Researcher: Which surface of this bacterial ferredoxin does the antibody Fv cover?

The target sequence is MTRIVADLDRCVGSGQCVLTDPDAFDQSDEDGTVVLLQDAPADDEAWKRARIAVEICPSRALSLTE

The starting design is VH: QVQLQESGPGLVKPSETLSLTCTVSGGSISSSTARWGWIRQPPGKGLEWIGSINSKRYTNYNPSLKSRVTISVDTSKNQFSLKMNSMTAADTAVYYCARLVLYRDSSGRRRGSFPVDYWGQGTLVTVSS VL: QSALTQPPSVSGAPGQRVAISCTGSSANIGAGNSVHWYQQLPRTAPKLLIYGSSNRPSGVPDRFSGSQSGTSASLVITGLQPEDEADYFCQSYDGSLLMVVFGTGTKVTVL

Co-folded model of the target and the binder:
Amino acid sequence: MTRIVADLDRCVGSGQCVLTDPDAFDQSDEDGTVVLLQDAPADDEAWKRARIAVEICPSRALSLTE
Amino acid sequence: QVQLQESGPGLVKPSETLSLTCTVSGGSISSSTARWGWIRQPPGKGLEWIGSINSKRYTNYNPSLKSRVTISVDTSKNQFSLKMNSMTAADTAVYYCARLVLYRDSSGRRRGSFPVDYWGQGTLVTVSS
Amino acid sequence: QSALTQPPSVSGAPGQRVAISCTGSSANIGAGNSVHWYQQLPRTAPKLLIYGSSNRPSGVPDRFSGSQSGTSASLVITGLQPEDEADYFCQSYDGSLLMVVFGTGTKVTVL
């Protein structure tokens, strides 16, 4: 089962993944790092946005696992 | 209440480097969710995004300007700065510093695309011999 | 392409309704990215007028409203007042360029 994984030590607080999918990602008020709201998006369109967010992450803080 | 103030020279010779500083008061530049940006406006024309920096020093630059722009932050002085090299007459503009945030909507989600919630007053930079 | 397109000018008499369009692409407004609006009075810095496509900051009169649909957004001013004479700019985020983009600007003239 494919899941989204966030590595907070790599996160630079860009906010780009949140812009791409605000239902799956949030930005922490405390340190600006990514917060994973869902690790398994509900449908094909949500998975498309999640893959884009992984691809555009400037610090490679996001990945997909199978 | 956050206030932003630009400082720097109003006149720059062609081919020289522009250096501007923005002083932040009423808030911290180390805010974890803010971006600190530069925007310019040629006289009588529209707004052009230059770029931004956040507290973790992630920078975002307009691709058309990226080769000659550097934005940096000095947390000890609560300031951020713009350097733009190889200035030409086309770079004559009012330069604004700005704060941008990802806003939360009524559902608590950050659906915003970085509104500028605070602008500096602007500083005119003229590129002339 | 990278700029959002706005009409160069619109005008209305006091009390009338004017609308300003902001047209983007599938990379920005069409991707569902919010639209923000700024009012710039003569020789002043822009001021945030509408954020998140339809929200008014404190102090902005309710005669200003915003909406977004498809690849476009709209700012509507009802009950037009002489002090509304200004330049208006829209803004969104472009996911293709990975940057903030602004509209071309609209001058509102009160007749």
């Amino acid at each position: 089962m494919t899941r989204i994984v966030a590595d907070l030590d790599r996160c630079v607080g860009s906010g780009q993944c949140v812009l791409t999918d605000p239902d799956a990602f949030d930005q922490s008020d405390e340190d600006g790092t990514v917060v994973l709201l869902q690790d398994a998006p509900a449908d094909d369109e949500a998975w498309k946005r999640a893959r884009i967010a992984v691809e555009i992450c400037p610090s490679r803080a996001l990945s997909l696992t199978e | 209440q956050v206030q932003l103030q630009e400082s720097g020279p109003g006149l720059v010779k062609p081919s020289e480097t522009l250096s501007l500083t923005c002083t932040v008061s009423g808030g911290s530049i180390s805010s974890s969710t803010a971006r600190w940006g530069w925007i310019r406006q040629p006289p009588g024309k529209g707004l052009e995004w230059i770029g931004s920096i956040n507290s973790k020093r992630y920078t975002n630059y307009n691709p058309s300007l990226k080769s000659r722009v550097t934005i940096s932050v000095d947390t000890s002085k609560n300031q951020f700065s713009l350097k733009m090299n190889s200035m030409t007459a086309a770079d004559t503009a009012v330069y604004y510093c700005a704060r941008l945030v990802l806003y939360r909507d009524s559902s608590g989600r950050r659906r915003g695309s970085f509104p500028v919630d605070y602008w500096g007053q602007g500083t005119l930079v003229t590129v002339s011999s | 392409q990278s700029a959002l397109t706005q009409p160069p000018s619109v005008s209305g008499a006091p009390g009338q309704r004017v609308a300003i369009s902001c047209t983007g692409s599938s990379a920005n407004i069409g991707a569902g990215n919010s639209v923000h609006w700024y009012q710039q009075l003569p020789r002043t810095a822009p001021k945030l007028l509408i954020y998140g496509s339809s929200n008014r900051p404190s102090g902005v009169p309710d005669r200003f409203s915003g909406s977004q649909s498809g690849t476009s957004a709209s700012l509507v001013i009802t009950g037009l007042q002489p002090e509304d004479e200004a330049d208006y700019f829209c803004q969104s985020y472009d996911g293709s360029l990975l940057m903030v983009v602004f509209g071309t600007g609209t001058k509102v003239t009160v007749l």

Modeller: It covers a loop around Val12 and Ser14, a helix bearing Gln16, Val18 and Leu19, and an acidic stretch from Asp23 to Asp31. The structures and binding outcomes here are all computed, not measured. Binder residues carry HC or LC, for heavy or light chain, and unprefixed ones are the target's. Numbering is sequential along each chain.

Researcher: What's the binding outcome of HC S32K, T33F and R35H?

Modeller: A predicted reduction. In CDR-H1, HC Ser32 and HC Arg35 hydrogen-bond to the backbone at Asp29 and Ser14 respectively, while HC Thr33 rests against Gln27. The variant has no reliable pose, and no single substitution can be blamed.

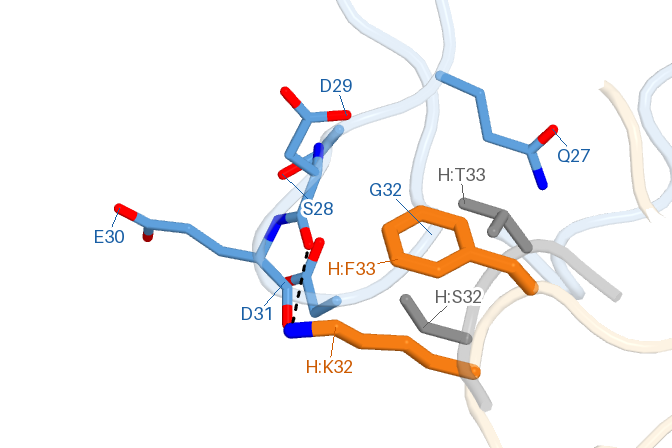
HC S32K and T33F near Gln27 to Gly32, with old side chains gray, new ones orange and target residues blue. Each close-up shows one of several predicted models, with close polar atoms joined by dashes; a bond that most other predictions lack is treated as absent in the text.

Researcher: Would HC S32R, R111Y and F114Y mature affinity?

Modeller: No, they erode predicted affinity. The new pose is uncertain, but tyrosine cannot keep the salt bridge from HC Arg111 to Asp23. Changing HC Ser32 and HC Phe114, which touches Leu19, may also contribute.

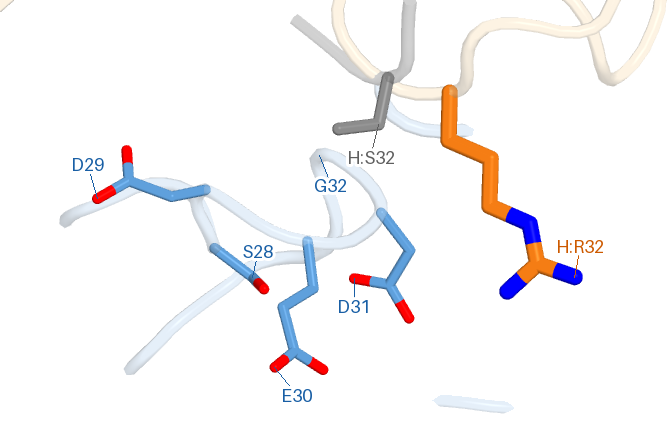
HC S32R beside Asp29 and Asp31.

Researcher: Does HC K56R hurt or help?

Modeller: Neither, in the predictions. HC Lys56 in CDR-H2 leans on Val12. Arginine keeps the charge and long reach, though its contacts are unresolved. The starting design remains the current lead.

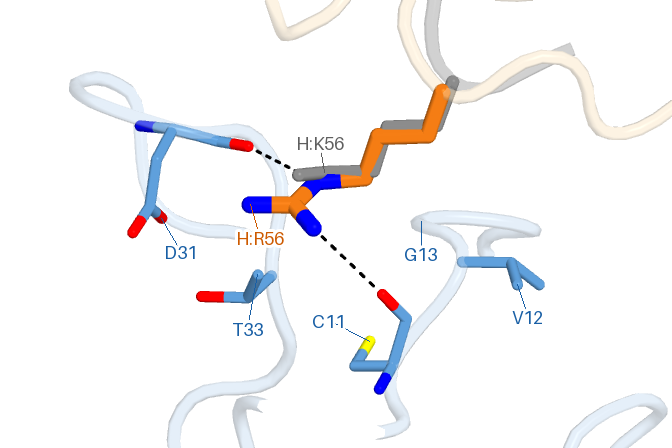
HC K56R near Val12, Asp31 and Thr33.

Researcher: Does HC R111E bind more tightly than the current lead?

Modeller: No, modelled binding is weaker. HC Arg111 in CDR-H3 lies against Pro22 and pairs with Asp23. Glutamate probably turns attraction into repulsion, although no dependable pose confirms this.

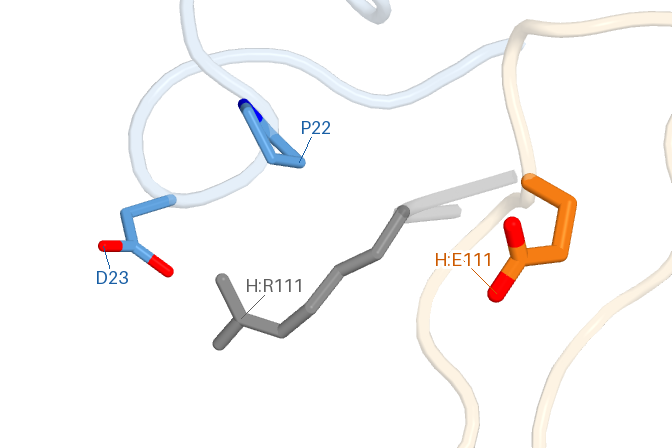
HC R111E beside Pro22 and Asp23.

Researcher: Would HC S32D make a poorer binder?

Modeller: Yes, a poorer one is predicted. Its placement is unclear, but exchanging serine's hydroxyl for a negative charge near Asp29 and Asp31 is probably unfavorable.

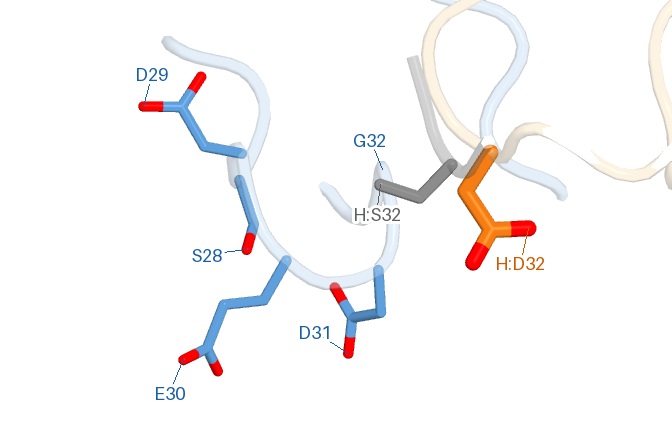
HC S32D near Asp29, Glu30 and Asp31.

Researcher: Is binding diminished with HC S32T, HC G112S and LC L98E?

Modeller: Yes, computed binding is diminished. HC Gly112 grazes Leu19 and LC Leu98 grazes Gln16. Added bulk at HC 32 or 112, or another acid facing this acidic target, could be responsible; the pose is too uncertain to tell.

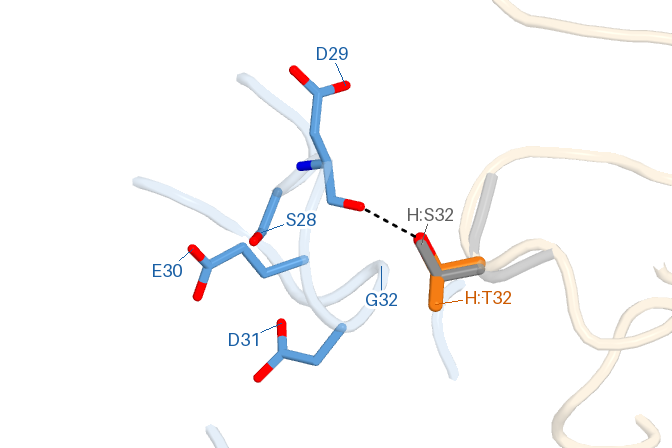
HC S32T beside Asp29 and Asp31.

Researcher: What comes of HC S32G, HC R35W and LC G95S?

Modeller: A predicted improvement, giving a new lead. HC Gly32 gives up serine's hydrogen bond and just brushes Glu30 and Asp31. HC Trp35 trades a backbone hydrogen bond for packing on Ser14, while LC Ser95 makes no lasting contact. A flexible glycine and a broad ring may fit these loops better, but neither is tested alone.

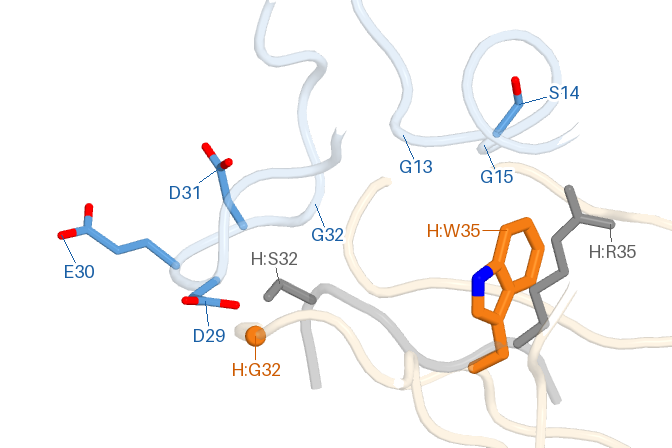
HC S32G and R35W near Ser14, Glu30 and Asp31.

Researcher: Are HC L102P, R109E and R110K affinity-maturing?

Modeller: No, predicted affinity falls sharply, with no settled pose. In the lead, HC Leu102 touches Gln27, HC Arg109 pairs with Asp23, and HC Arg110 pairs with Asp26 and Asp29. Charge reversal beside Asp23 is a plausible culprit, though proline could also distort CDR-H3.

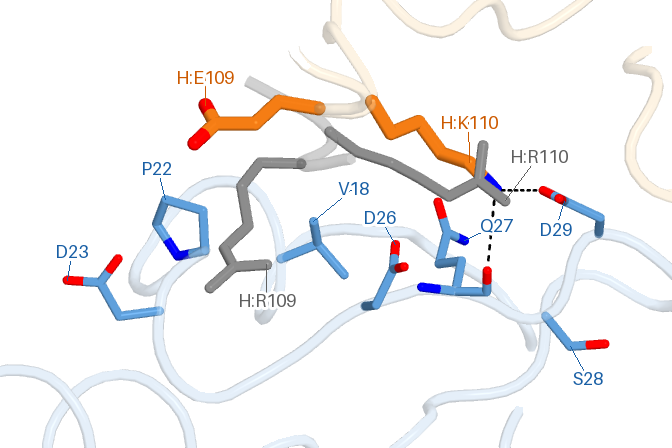
HC R110K and R109E near Asp23, Asp26 and Asp29.

Researcher: Do HC G32S, HC R109Y and LC Y93P help or hurt?

Modeller: They are predicted to hurt. Tyrosine cannot form HC Arg109's salt bridge, proline removes LC Tyr93's ring from Leu19, and serine restores a side chain at HC 32. The resulting contacts are unclear.

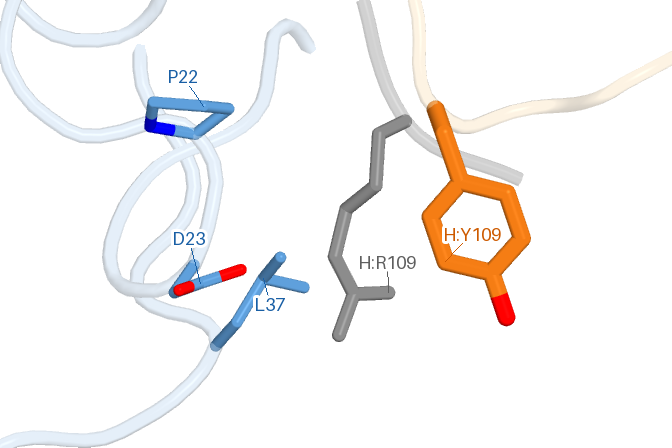
HC R109Y near Pro22, Asp23 and Leu37.

Researcher: Is binding tighter with HC K56R, HC R110N and LC L98Y?

Modeller: Yes, modelled binding is tighter, and this becomes the lead. HC Arg56 keeps lysine's contacts with Val12 and Thr33, adding a hydrogen bond to the Cys11 backbone and a salt bridge to Asp31. HC Asn110 surrenders arginine's salt bridges but hydrogen-bonds to Asp26 and Gln27 and touches Val18. LC Tyr98 sits more fully against Gln16. Since HC K56R alone changed little earlier, the gain probably depends on its companions or the altered background.

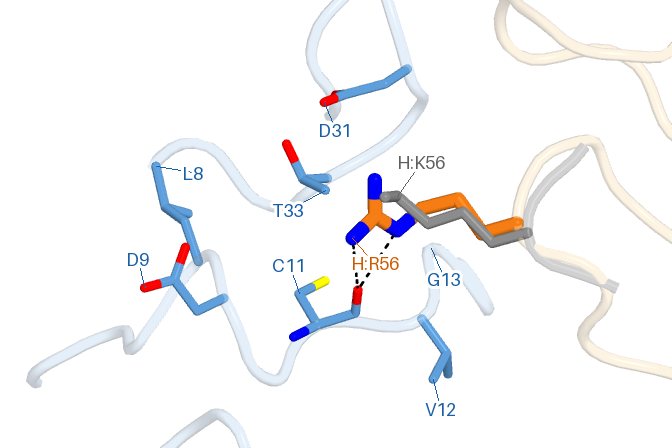
HC K56R near Cys11, Val12, Asp31 and Thr33.

Researcher: Would HC R56F, HC N110I and LC N33L leave a poorer binder?

Modeller: Yes, a far poorer one is predicted, without a trustworthy pose. Phenylalanine and isoleucine cannot supply the side-chain hydrogen bonds of HC Arg56 and HC Asn110, which may explain it. LC Asn33 only skims Leu19.

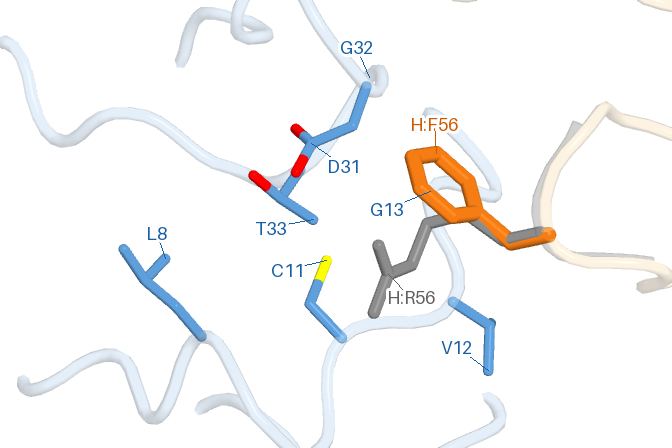
HC R56F overlaid on the lead's pose, near Cys11, Val12 and Asp31.

Researcher: Does HC L102Q diminish binding?

Modeller: Yes, according to the prediction. Glutamine keeps leucine's packing on Gln27 and adds a hydrogen bond, but HC Asn110 loses its own bond to Gln27. The two amides may compete for that partner.

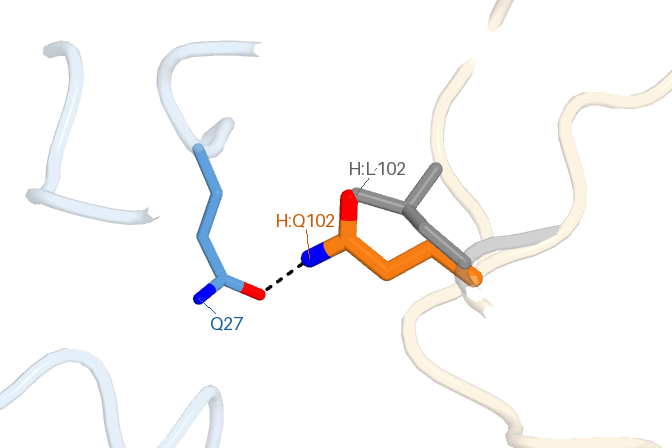
HC L102Q beside Gln27.

Researcher: What's the outcome of HC L102Q with HC S113T and P115E?

Modeller: A predicted improvement, and all three are carried forward. HC Gln102 again hydrogen-bonds to Gln27. HC Thr113 now grazes Leu19, LC Tyr98 reaches it too, and HC Glu115 has no consistent target contact. Because HC L102Q alone is unfavorable, the gain needs one or both companions, perhaps through a change in CDR-H3's shape.

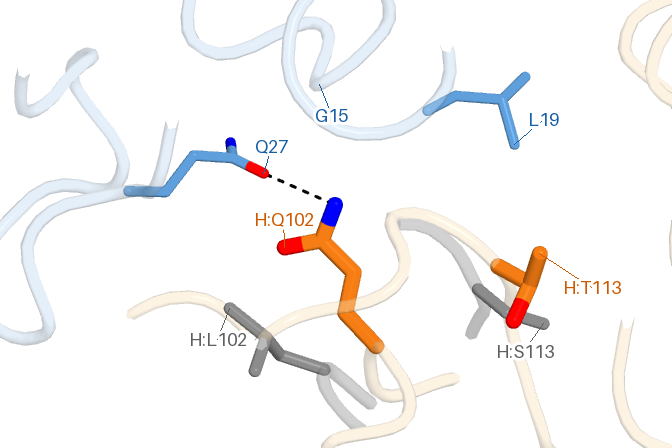
HC L102Q and S113T near Leu19 and Gln27.

Researcher: Would HC R111Y count as affinity-maturing?

Modeller: No, it severely erodes predicted affinity. Both residues pack against Pro22, so the contacts don't explain the drop. Positive charge near Asp23 may matter even without a steady salt bridge, which would also fit the glutamate result.

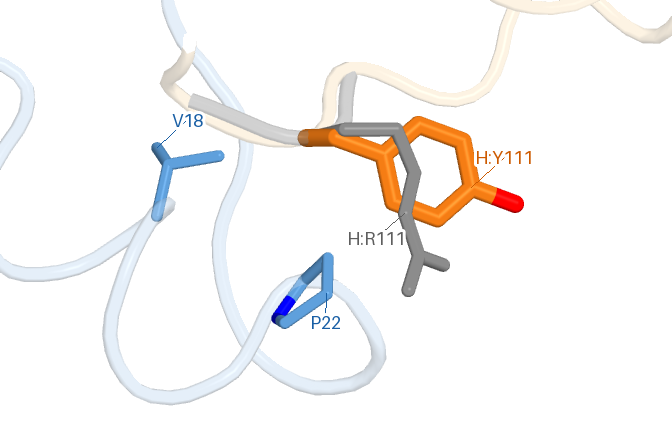
HC R111Y near Val18 and Pro22.

Researcher: Do HC N110G, HC G112R and LC Y98K hurt or help?

Modeller: They hurt greatly in the predictions, leaving the pose undetermined. Glycine removes HC Asn110's bond to Asp26, and lysine takes LC Tyr98's ring off Gln16 and Leu19. Arginine may also crowd the helix where HC Gly112 approaches Val18 and Leu19.

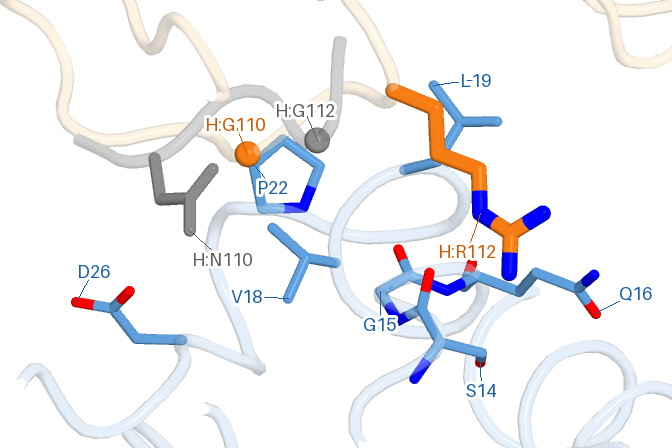
HC G112R and N110G overlaid on the lead's pose, near Val18, Leu19 and Asp26.

Researcher: Do HC W35T, Q102R and N110L tighten binding?

Modeller: No, computed binding is weaker. HC Thr35 loses tryptophan's contact with Ser14. HC Arg102 leaves Gln27 for Val18 and Leu19, and HC Leu110 touches Val18 and Gln27 but cannot hydrogen-bond to Asp26. The new packing apparently fails to cover these losses.

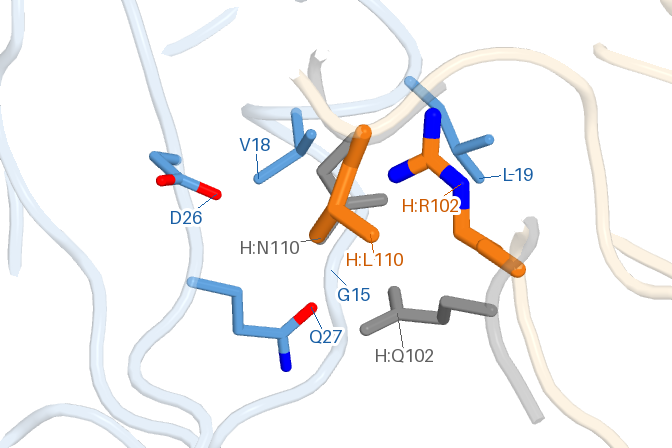
HC N110L and Q102R near Val18, Leu19, Asp26 and Gln27.

Researcher: Would LC Y93S make a poorer binder?

Modeller: No, a better one is predicted, and it becomes the lead. Serine still touches Leu19, while nearby LC Tyr98 in CDR-L3 gains a hydrogen bond to Thr20 and packing on Ile56. The smaller residue may give that tyrosine room to settle. HC Arg104 also regains a bond to the Gln27 backbone.

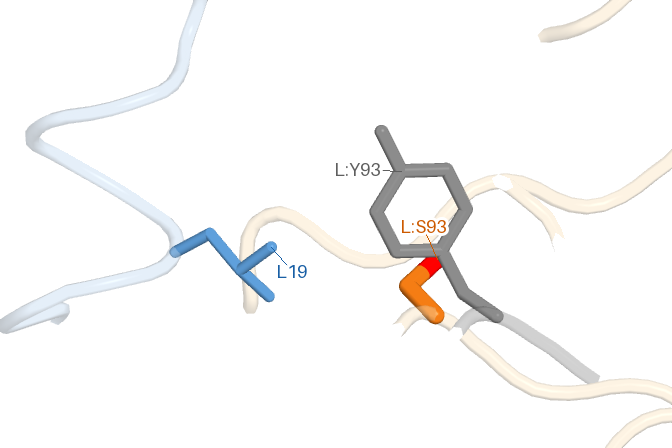
LC Y93S beside Leu19.

Researcher: Is binding diminished by HC R56W?

Modeller: Yes, modelled binding is greatly diminished. Tryptophan still packs on Val12 and Thr33, but swaps arginine's hydrogen bond to the Cys11 backbone for one to the Asp31 backbone. Losing the Cys11 bond and the positive charge may be costly, as the phenylalanine variant also suggests.

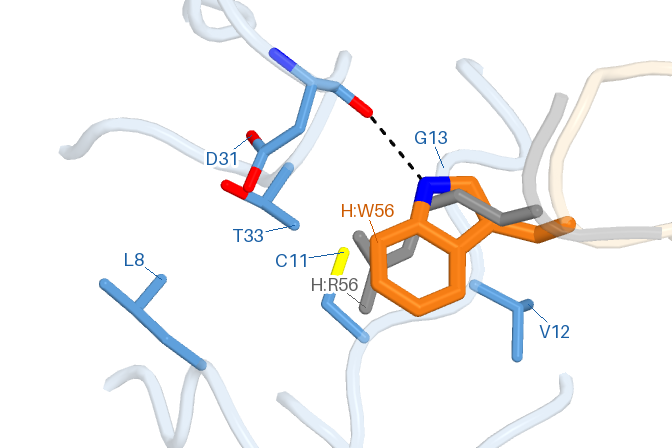
HC R56W near Cys11, Val12, Asp31 and Thr33.

Researcher: Which design is best overall?

Modeller: The lead from the LC Y93S step, predicted to bind far better than the start, with a confidently modelled interface. It carries HC S32G, R35W, K56R, L102Q, R110N, S113T and P115E, plus LC Y93S, G95S and L98Y.

Its sequence is VH: QVQLQESGPGLVKPSETLSLTCTVSGGSISSGTAWWGWIRQPPGKGLEWIGSINSRRYTNYNPSLKSRVTISVDTSKNQFSLKMNSMTAADTAVYYCARLVQYRDSSGRNRGTFEVDYWGQGTLVTVSS VL: QSALTQPPSVSGAPGQRVAISCTGSSANIGAGNSVHWYQQLPRTAPKLLIYGSSNRPSGVPDRFSGSQSGTSASLVITGLQPEDEADYFCQSSDSSLYMVVFGTGTKVTVL

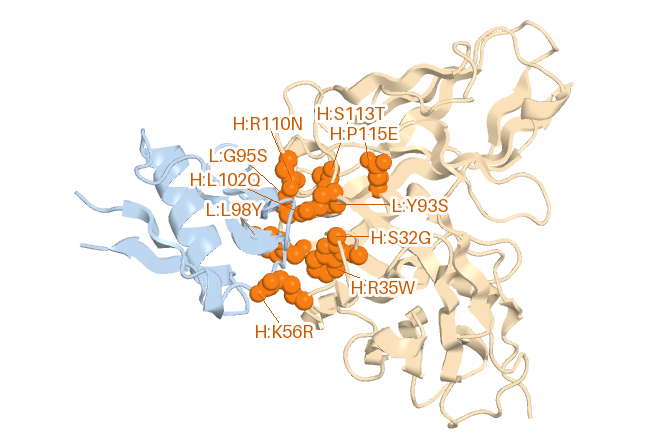
The final complex, with the target pale blue, the binder pale orange and changed side chains as orange spheres.

Researcher: What does this target want from a binder?

Modeller: The predictions favor arginines along the acidic stretch: HC 104 at Asp26 and Asp29, HC 109 at Asp23, and HC 111 against Pro22. Amides at HC 110 and 102 bond to Asp26 and Gln27, though the latter needs its accompanying loop changes.

Around Val12 and Ser14, they favor HC Arg56 and HC Trp35 alongside HC Asn54 and HC Tyr58, which, like HC Arg104, are never varied. On the helix, they favor LC Tyr98 with a small serine at LC 93.

They disfavor acids at HC 32 and 111 and aromatic replacements for HC Arg56 or HC Arg111. Bulk at HC 32 or 112 and nonpolar side chains at HC 110 also look unfavorable, although that evidence comes only from combined substitutions.